A nanobody on the START domain of a COQ10-like protein

One tyrosine on a strand of this target is touched by all three CDRs of the binder at once, and a ring of acidic side chains surrounds it. The target is a coenzyme Q-binding protein COQ10 START domain-containing protein from unclassified Gammaproteobacteria, and the binder is a nanobody. Structures and outcomes alike are computed; nothing here has been tested at the bench.

Target sequence: MEIHYKIYCTYSCNFNLYQRIYSVNYIDKSEDINVDISTIFTLINNVNGYKSFLPWCKNSTIISNIDNIIIGEIEISKNLINWKFKTSNSYIKDKTIKLELVDGPFSHLNGEWNFKKKDNFNTQVSLYLEYQFDNRIIEMSLKPIFSSIMNSILDSFISEAFRIKNDKQT
Starting nanobody sequence: EVQLVESGGGLVQAGGSLGLSCSASGLTVSTSVMGWYRQAPGKQREFVARIMRTGSINYADTVKGRFTISRDNAKNTVYLQMNSLKPEDTAVYYCSSPDENKPRYWGQGTLVTVSS

Predicted structure:
């Protein structure tokens, strides 16, 4: 349905519509979770750990962590497509992680995780992330994969945070 | 109904300055993600600047140090101050905010022309 609409309108009459729908991708999600702020913040801030629980993450590495700035690299493998990107993550412990693109197939990628303590056992976790691929050829290849990942990423971190919380009970 | 109305566009010589405004109604600027985007003829619309709900700001690399985004919560308005303008900055400038229910809200745009 959506694919048919986009294809039918590609050539001339829907260039501006195609640009509006397609050229500015974003995730803007918030969840209140029964996990303490330190657990969820530490999990999201630990880029090294992503490869152990995110099935799409072939590799993830902290290249440096100096003065609350993490340079991280993430390698995605999904649907037989492999690619990677680097971010500069400026963080304030238990408050924010601000993401900026360092390298990758994007014309821009940036955003912010926000953490709000509701009480000692409950946290509001929010993500705003915005991205645009370098060109349409790259976009056609990578957008379905990356959009799927971004739509599920908060839930993936929340699930792992609960696993960690439950393991602390042992 | 959300409305975003850009103003302040015009013709300016290279090296000059221009201030853009985005008046918002139907949403509250202080609790929204607000951004500026631009589109030159024949080119893809590109990110310029964004101010987050928290007040955190992002800029495109091509405008860092020359452009400043700000907001006036009392006037429910977002601004883009553009300094040291270059012919490459010629574009229609759009104010935009995400919407939970897609698509994003967009203004009608304001044309900025930078002559050499």
């Amino acid at each position: 349905m959506e694919i048919h609409y986009k294809i039918y309108c590609t050539y001339s009459c829907n260039f501006n519509l195609y640009q509006r729908i397609y050229s500015v991708n974003y995730i803007d999600k918030s969840e209140d979770i029964n996990v303490d702020i330190s657990t969820i913040f530490t999990l999201i801030n630990n880029v090294n750990g992503y490869k152990s629980f995110l099935p799409w993450c072939k590799n993830s590495t902290i290249i440096s962590n100096i003065d609350n700035i993490i340079i991280g690299e993430i390698e995605i493998s999904k649907n037989l497509i492999n690619w990677k990107f680097k971010t500069s993550n400026s963080y304030i412990k238990d408050k924010t992680i601000k993401l900026e693109l360092v390298d990758g197939p994007f014309s821009h990628l940036n955003g912010e995780w926000n953490f709000k303590k509701k009480d000692n056992f409950n946290t509001q976790v929010s993500l705003y992330l915005e991205y645009q691929f370098d060109n349409r050829i790259i976009e056609m290849s990578l957008k379905p994969i990356f959009s799927s990942i971004m739509n599920s990423i908060l839930d993936s971190f929340i699930s792992e945070a609960f696993r960690i919380k439950n393991d602390k009970q042992t | 109904e959300v409305q975003l109305v850009e103003s302040g566009g015009g013709l300016v010589q290279a090296g000059g300055s221009l201030g853009l405004s985005c008046s918002a109604s139907g949403l509250t600027v202080s609790t929204s993600v607000m951004g500026w985007y631009r589109q030159a003829p024949g080119k893809q619309r590109e990110f310029v600047a964004r101010i987050m709900r928290t007040g955190s700001i992002n800029y495109a690399d091509t405008v860092k140090g020359r452009f400043t985004i700000s907001r006036d919560n009392a006037k429910n308005t977002v601004y883009l101050q553009m300094n040291s303008l270059k012919p490459e900055d010629t574009a229609v400038y759009y104010c935009s905010s995400p919407d939970e229910n897609k698509p994003r809200y967009w203004g009608q745009g304001t044309l900025v022309t930078v002559s050499s």

Numbering runs sequentially along each chain. The shared tyrosine is target Y128. Near it lie target E100, E112 and E130 on strands, with K98, N110 and G111 among them, and Y26 and D28 close by. In the starting model, binder R50 and R104 both form salt bridges with target E130, and binder R53 forms one with target D28. Binder T54 and S56 hydrogen-bond to target E112, and binder N58 to target E100. Binder V33, M52 and P98 pack against target Y128. Each candidate below changes the running best, which at first is this starting design.

1. The first candidate carries M52→L/S56→K, both in CDR2. It comes out far behind in the prediction, and the running best stays. Before the change, M52 packs on target G111, E112 and Y128, while S56 hydrogen-bonds to target E112. The model cannot place the new pair with confidence, so no new contacts can be read. Charge alone does not explain the result, since a lysine could in principle suit an acidic neighbor.

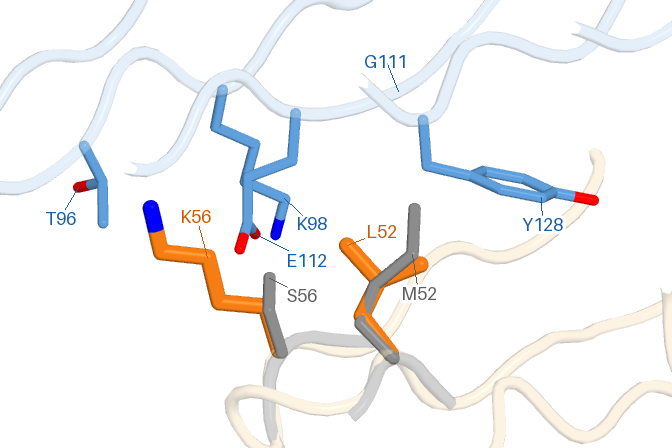
M52→L/S56→K on the binder, old side chains gray and new ones orange, laid onto the earlier pose beside target T96, K98, G111, E112 and Y128 in blue. Here and below, any dashes link polar atoms that lie close in one sampled model; the text counts only contacts that most of the models share.

2. Next comes R53→D/N58→T/R104→F, two changes in CDR2 and one in CDR3. Together they are predicted to weaken binding greatly, and none is kept. R53 gives up its salt bridge with target D28, and D53 finds no steady partner, probably because two acids repel. T58 still packs on target N110 but hydrogen-bonds to target K98 instead of E100. F104 keeps the packing on target V24 and Y26 but loses the polar contacts with Y128 and E130. The pose also shifts, so the blame cannot be divided among the three.

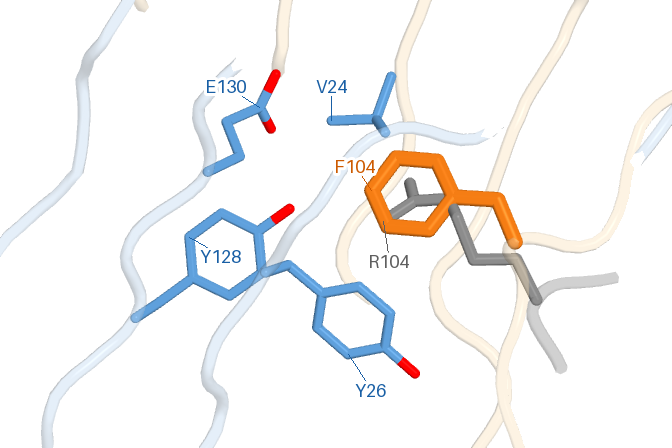
R104→F on the binder beside target V24, Y26, Y128 and E130.

3. R50→F/R53→P/N58→T places three changes in CDR2. The set is computed to be strongly unfavorable, and the running best is again unchanged. R50 had bridged target E130 and hydrogen-bonded to N110, R53 had bridged target D28, and N58 had reached target E100. The new side chains have no reliable placement. A likely factor is the removal of two positive charges that faced acidic residues, though the trial does not separate them from the change at 58.

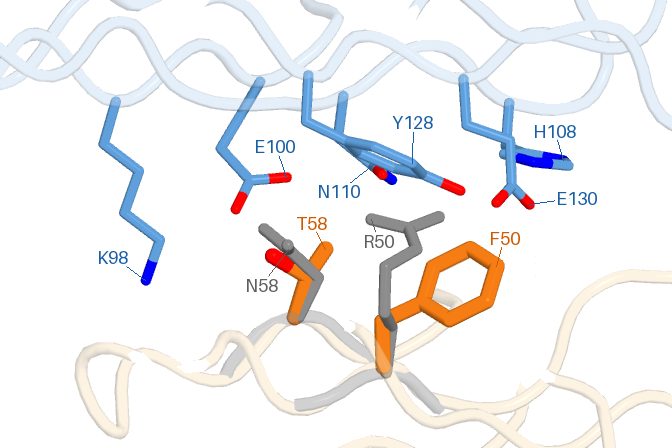
R50→F and N58→T on the binder, laid onto the earlier pose beside target K98, E100, H108, N110, Y128 and E130.

4. M52→F/N58→S, again in CDR2, comes out ahead in the prediction and becomes the running best. F52 packs on the same target residues as the methionine did: G111, E112 and Y128. S58 keeps both the hydrogen bond to target E100 and the packing on N110. The pose shifts slightly in its contacts: binder T54 now also packs on target E112, and binder R45 no longer sits near the like charge of target R20. An aromatic ring may suit the tyrosine better than methionine does, but the two changes are not tested apart here.

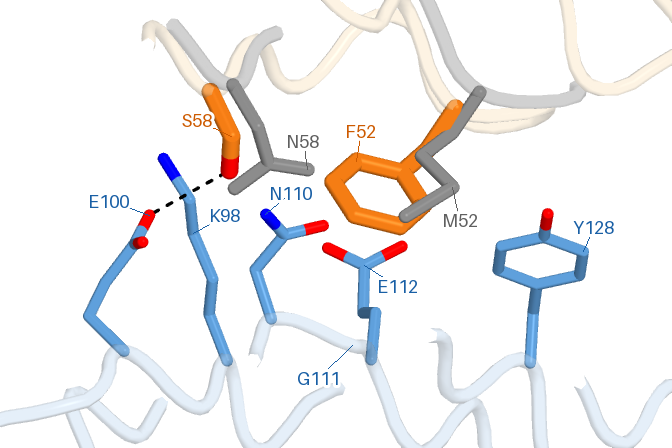
M52→F/N58→S on the binder beside target K98, E100, N110, G111, E112 and Y128.

5. The candidate V33→Y/R50→L/P98→M alters one residue in each CDR. It is predicted to weaken binding by a large margin, so all three are dropped. V33 and P98 had packed on target Y128, P98 also on target Y26, and R50 had bridged target E130. No dependable pose replaces these contacts. Leucine cannot answer the glutamate's charge, which may be part of the loss; the shares of the other two stay unknown.

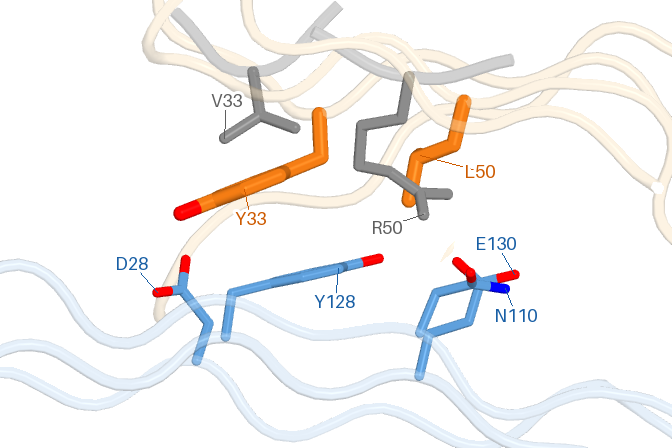
V33→Y and R50→L on the binder beside target D28, N110, Y128 and E130.

6. R104→F, in CDR3, is now tried alone. It is computed to be favorable and joins the running best. The arginine's hydrogen bond to target Y128 and salt bridge with E130 disappear, while F104 packs on target V24 and Y26. With a shift in pose, binder Y37 moves from target E130 to H108, where it packs and hydrogen-bonds, and binder F47 packs on target E130. Binder R50 loses its contacts with target N110 and Y128 but keeps its salt bridge with E130. The likely reason is that an aromatic side chain suits the valine and tyrosine better than a charged one.

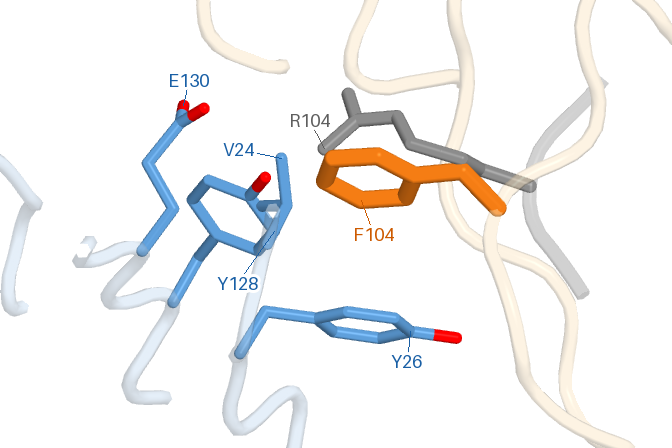
R104→F on the binder beside target V24, Y26, Y128 and E130.

7. I57→T/D99→G/K102→G combines one CDR2 change with two in CDR3. The set is predicted to strengthen binding, and all three are carried forward. T57 and G99 keep the hydrogen bonds that their backbones make to target K98 and Y26. K102 had hardly met target Y26, whereas the backbone of G102 now hydrogen-bonds to it. Elsewhere, binder S58 adds packing on target E100 and binder W106 on target Y22, while two framework contacts, from R45 and F47, are lost. Glycine's small size may let the loop come closer, but no single change can claim the gain.

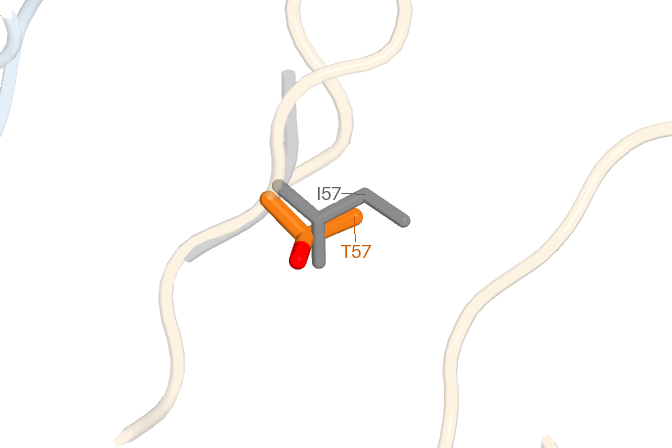
I57→T on the binder, with no target residue close enough to be drawn.

8. S58→E/P98→I pairs a CDR2 change with one in CDR3. It falls far behind in the prediction, leaving the running best as it was. S58 had hydrogen-bonded to target E100 and packed on E100 and N110; P98 had packed on target Y26 and Y128. Neither replacement is placed with confidence. A glutamate facing target E100 invites repulsion between like charges, a probable contributor, while the effect of isoleucine remains unresolved.

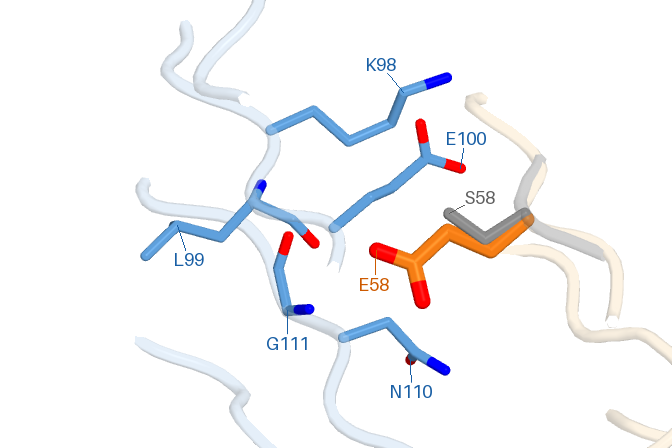
S58→E on the binder, laid onto the earlier pose beside target K98, L99, E100, N110 and G111.

9. F52→V, a single change in CDR2, is predicted to weaken binding and is not kept. The phenylalanine packs on target K98, N110, G111, E112 and Y128; the valine makes only slight contact with E112 and Y128. Binder T54 and S58 also lose contacts with target E112 and E100. There are gains, as binder R50 regains target N110 and Y128 and binder K64 bridges target E100, yet they do not make up the difference. Valine is probably too small to cover this surface.

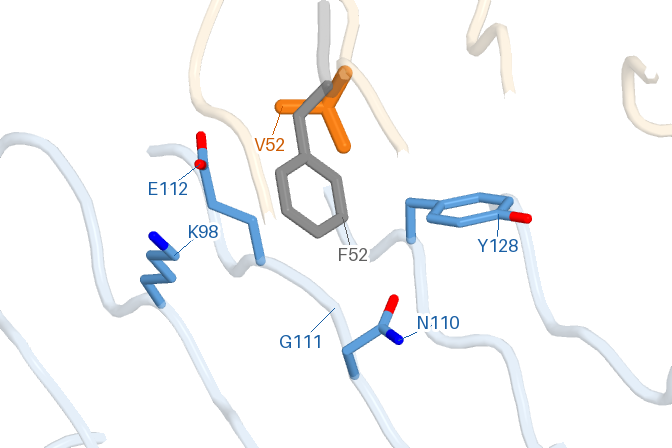
F52→V on the binder beside target K98, N110, G111, E112 and Y128.

10. R53→L/P98→Q changes CDR2 and CDR3 together. The candidate is computed to be highly unfavorable, and the running best stands. R53 had bridged target D28, and P98 had packed on target Y26 and Y128. The model offers no trustworthy placement for either newcomer. Leucine has no charge to offer the aspartate, which may account for some of the loss, but the pair cannot be split.

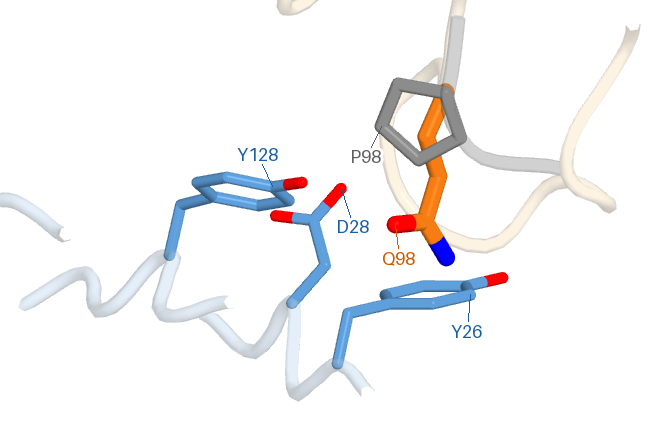
P98→Q on the binder, laid onto the earlier pose beside target Y26, D28 and Y128.

11. S58→Y, alone in CDR2, comes out behind in the prediction and is set aside. Y58 still packs on target E100 and N110, but the serine's hydrogen bond to E100 is gone, and binder F52 no longer packs on target N110. The tyrosine's bulk may be crowding a place where a small polar side chain fits.

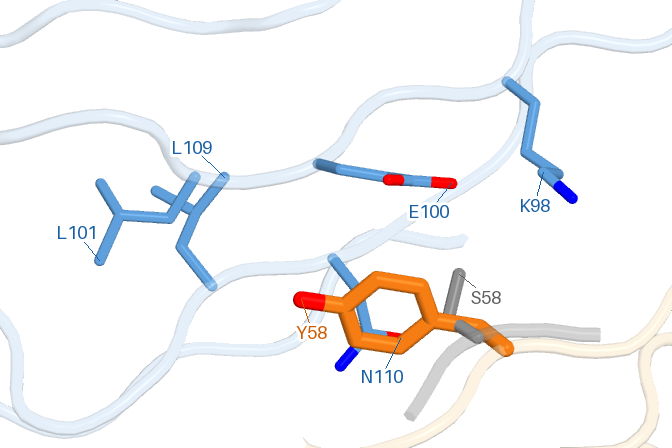
S58→Y on the binder beside target K98, E100, L101, L109 and N110.

12. V33→P/F104→Y touches CDR1 and CDR3. It is predicted to weaken binding severely, so neither change is retained. V33 had packed on target Y128, and F104 on target V24 and Y26. With no reliable pose for the new pair, the contacts do not show which change matters more, or why.

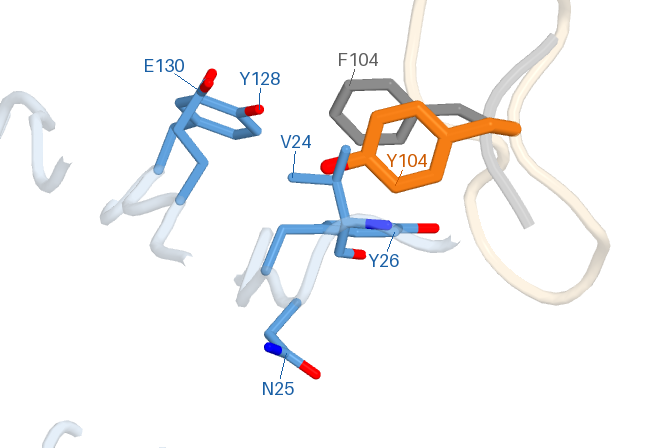
F104→Y on the binder, laid onto the earlier pose beside target V24, N25, Y26, Y128 and E130.

13. F52→L/R53→I alters two neighbors in CDR2. The pair is computed to be very unfavorable, and the running best holds. L52 keeps its packing on target E112 and Y128 but loses K98, N110 and G111. I53 has no lasting contact where R53 had bridged target D28. New contacts from binder R50 to target E130 and from binder K64 to E100 do not offset this. The lost positive charge beside an aspartate is a plausible cause, alongside the smaller side chain at 52.

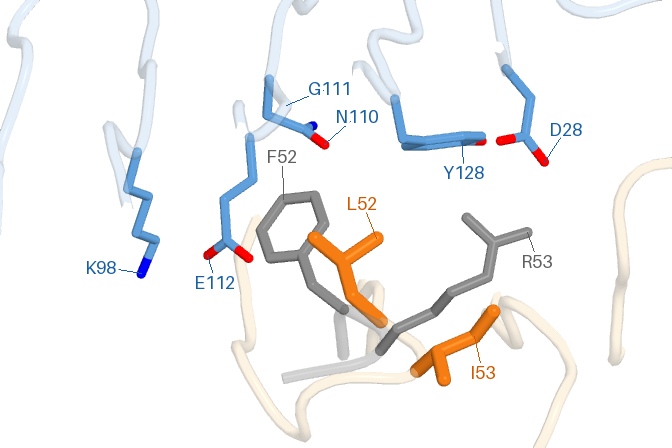
F52→L/R53→I on the binder beside target D28, K98, N110, G111, E112 and Y128.

14. R50→G/F52→L/S56→K rebuilds much of CDR2. The prediction puts it far behind, and nothing is carried forward. The running best has R50 bridging target E130, F52 packing broadly around target Y128, and S56 hydrogen-bonding to target E112. None of the replacements is confidently placed. Glycine has no side chain with which to meet the glutamate, a likely part of the loss among three joined changes.

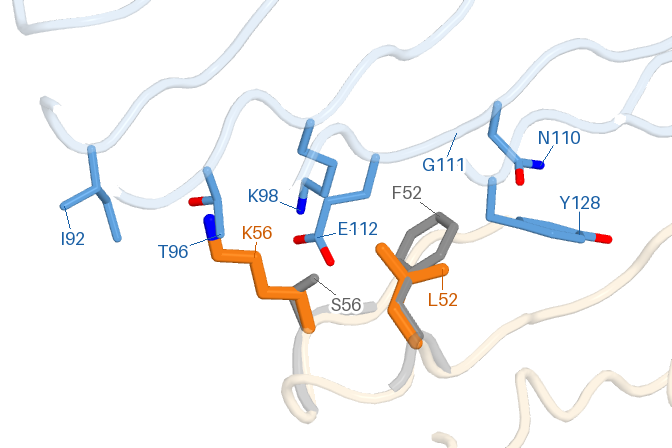
F52→L and S56→K on the binder, laid onto the earlier pose beside target I92, T96, K98, N110, G111, E112 and Y128.

15. S56→Q/P98→M/N101→Y spans CDR2 and CDR3. It is predicted to weaken binding to a large degree, and the running best is unaltered. S56 had hydrogen-bonded to target E112, P98 had packed on target Y26 and Y128, and N101 had only grazed target Y26. The new side chains lack a dependable pose, so the contacts leave the cause open.

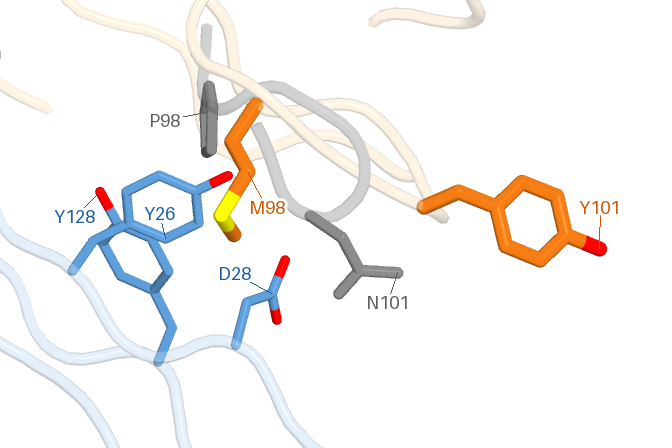
P98→M and N101→Y on the binder, laid onto the earlier pose beside target Y26, D28 and Y128.

16. R50→H/G99→Y/F104→Y changes one CDR2 and two CDR3 residues. The candidate comes out behind in the prediction and is not adopted. H50 hydrogen-bonds to target N110 and E130, and Y104 adds a hydrogen bond to E130 while still packing on target V24 and Y26. Against that, the salt bridge from R50 is gone, and Y99 just brushes target Y26, where the backbone of G99 had hydrogen-bonded. A bulky side chain at 99 may disturb that close approach, though the set does not isolate it.

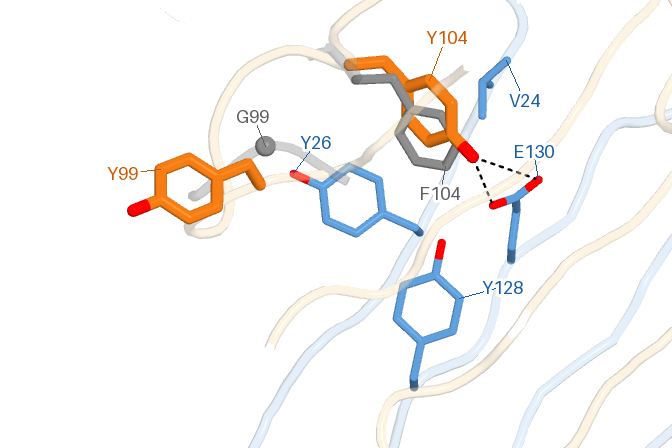
G99→Y and F104→Y on the binder beside target V24, Y26, Y128 and E130.

The overall best is the candidate from paragraph 7, which carries M52→F, I57→T, N58→S, D99→G, K102→G and R104→F. It is predicted to be far better than the starting design, with a confidently modelled interface.

Final nanobody sequence: EVQLVESGGGLVQAGGSLGLSCSASGLTVSTSVMGWYRQAPGKQREFVARIFRTGSTSYADTVKGRFTISRDNAKNTVYLQMNSLKPEDTAVYYCSSPGENGPFYWGQGTLVTVSS

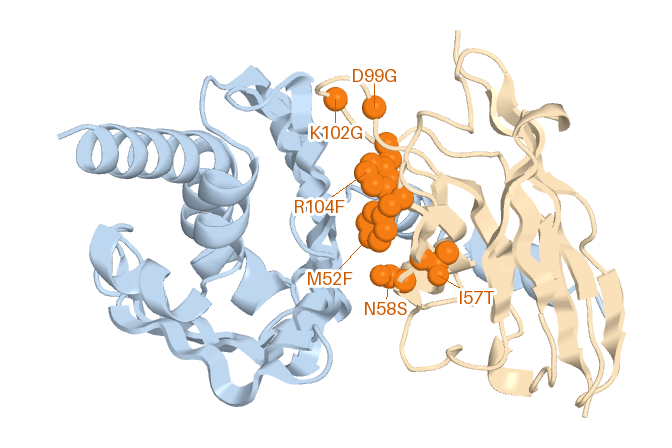
The whole final complex, target pale blue and binder pale orange, with the side chains that differ from the start as orange spheres.

What this target wants from a binder, as far as the predictions favor anything, is a broad aromatic side chain in CDR2, positive charges set against its acids, and small residues where the chains run close.

At binder 52, phenylalanine is favored: valine alone falls behind, and leucine does so in every set that includes it. At 104, phenylalanine beats arginine in a direct comparison, resting on target V24 and Y26; tyrosine there was tried only in losing sets.

Arginine is favored at 50, facing target E130, and at 53, facing target D28. Every set that replaces either one falls behind, but always alongside other changes, so the cost of each is uncertain. At 58, a small polar serine that reaches target E100 is favored. Tyrosine alone is worse there, and glutamate and threonine appear only in losing sets.

Serine at 56, proline at 98 and valine at 33 are best left alone, a cautious reading because their replacements were never tested singly. Threonine at 57 with glycines at 99 and 102 is favored as a group, its backbone contacts reaching target K98 and Y26. The things to avoid are acids facing target D28 or E100, undersized side chains at 52, and bulk at 58.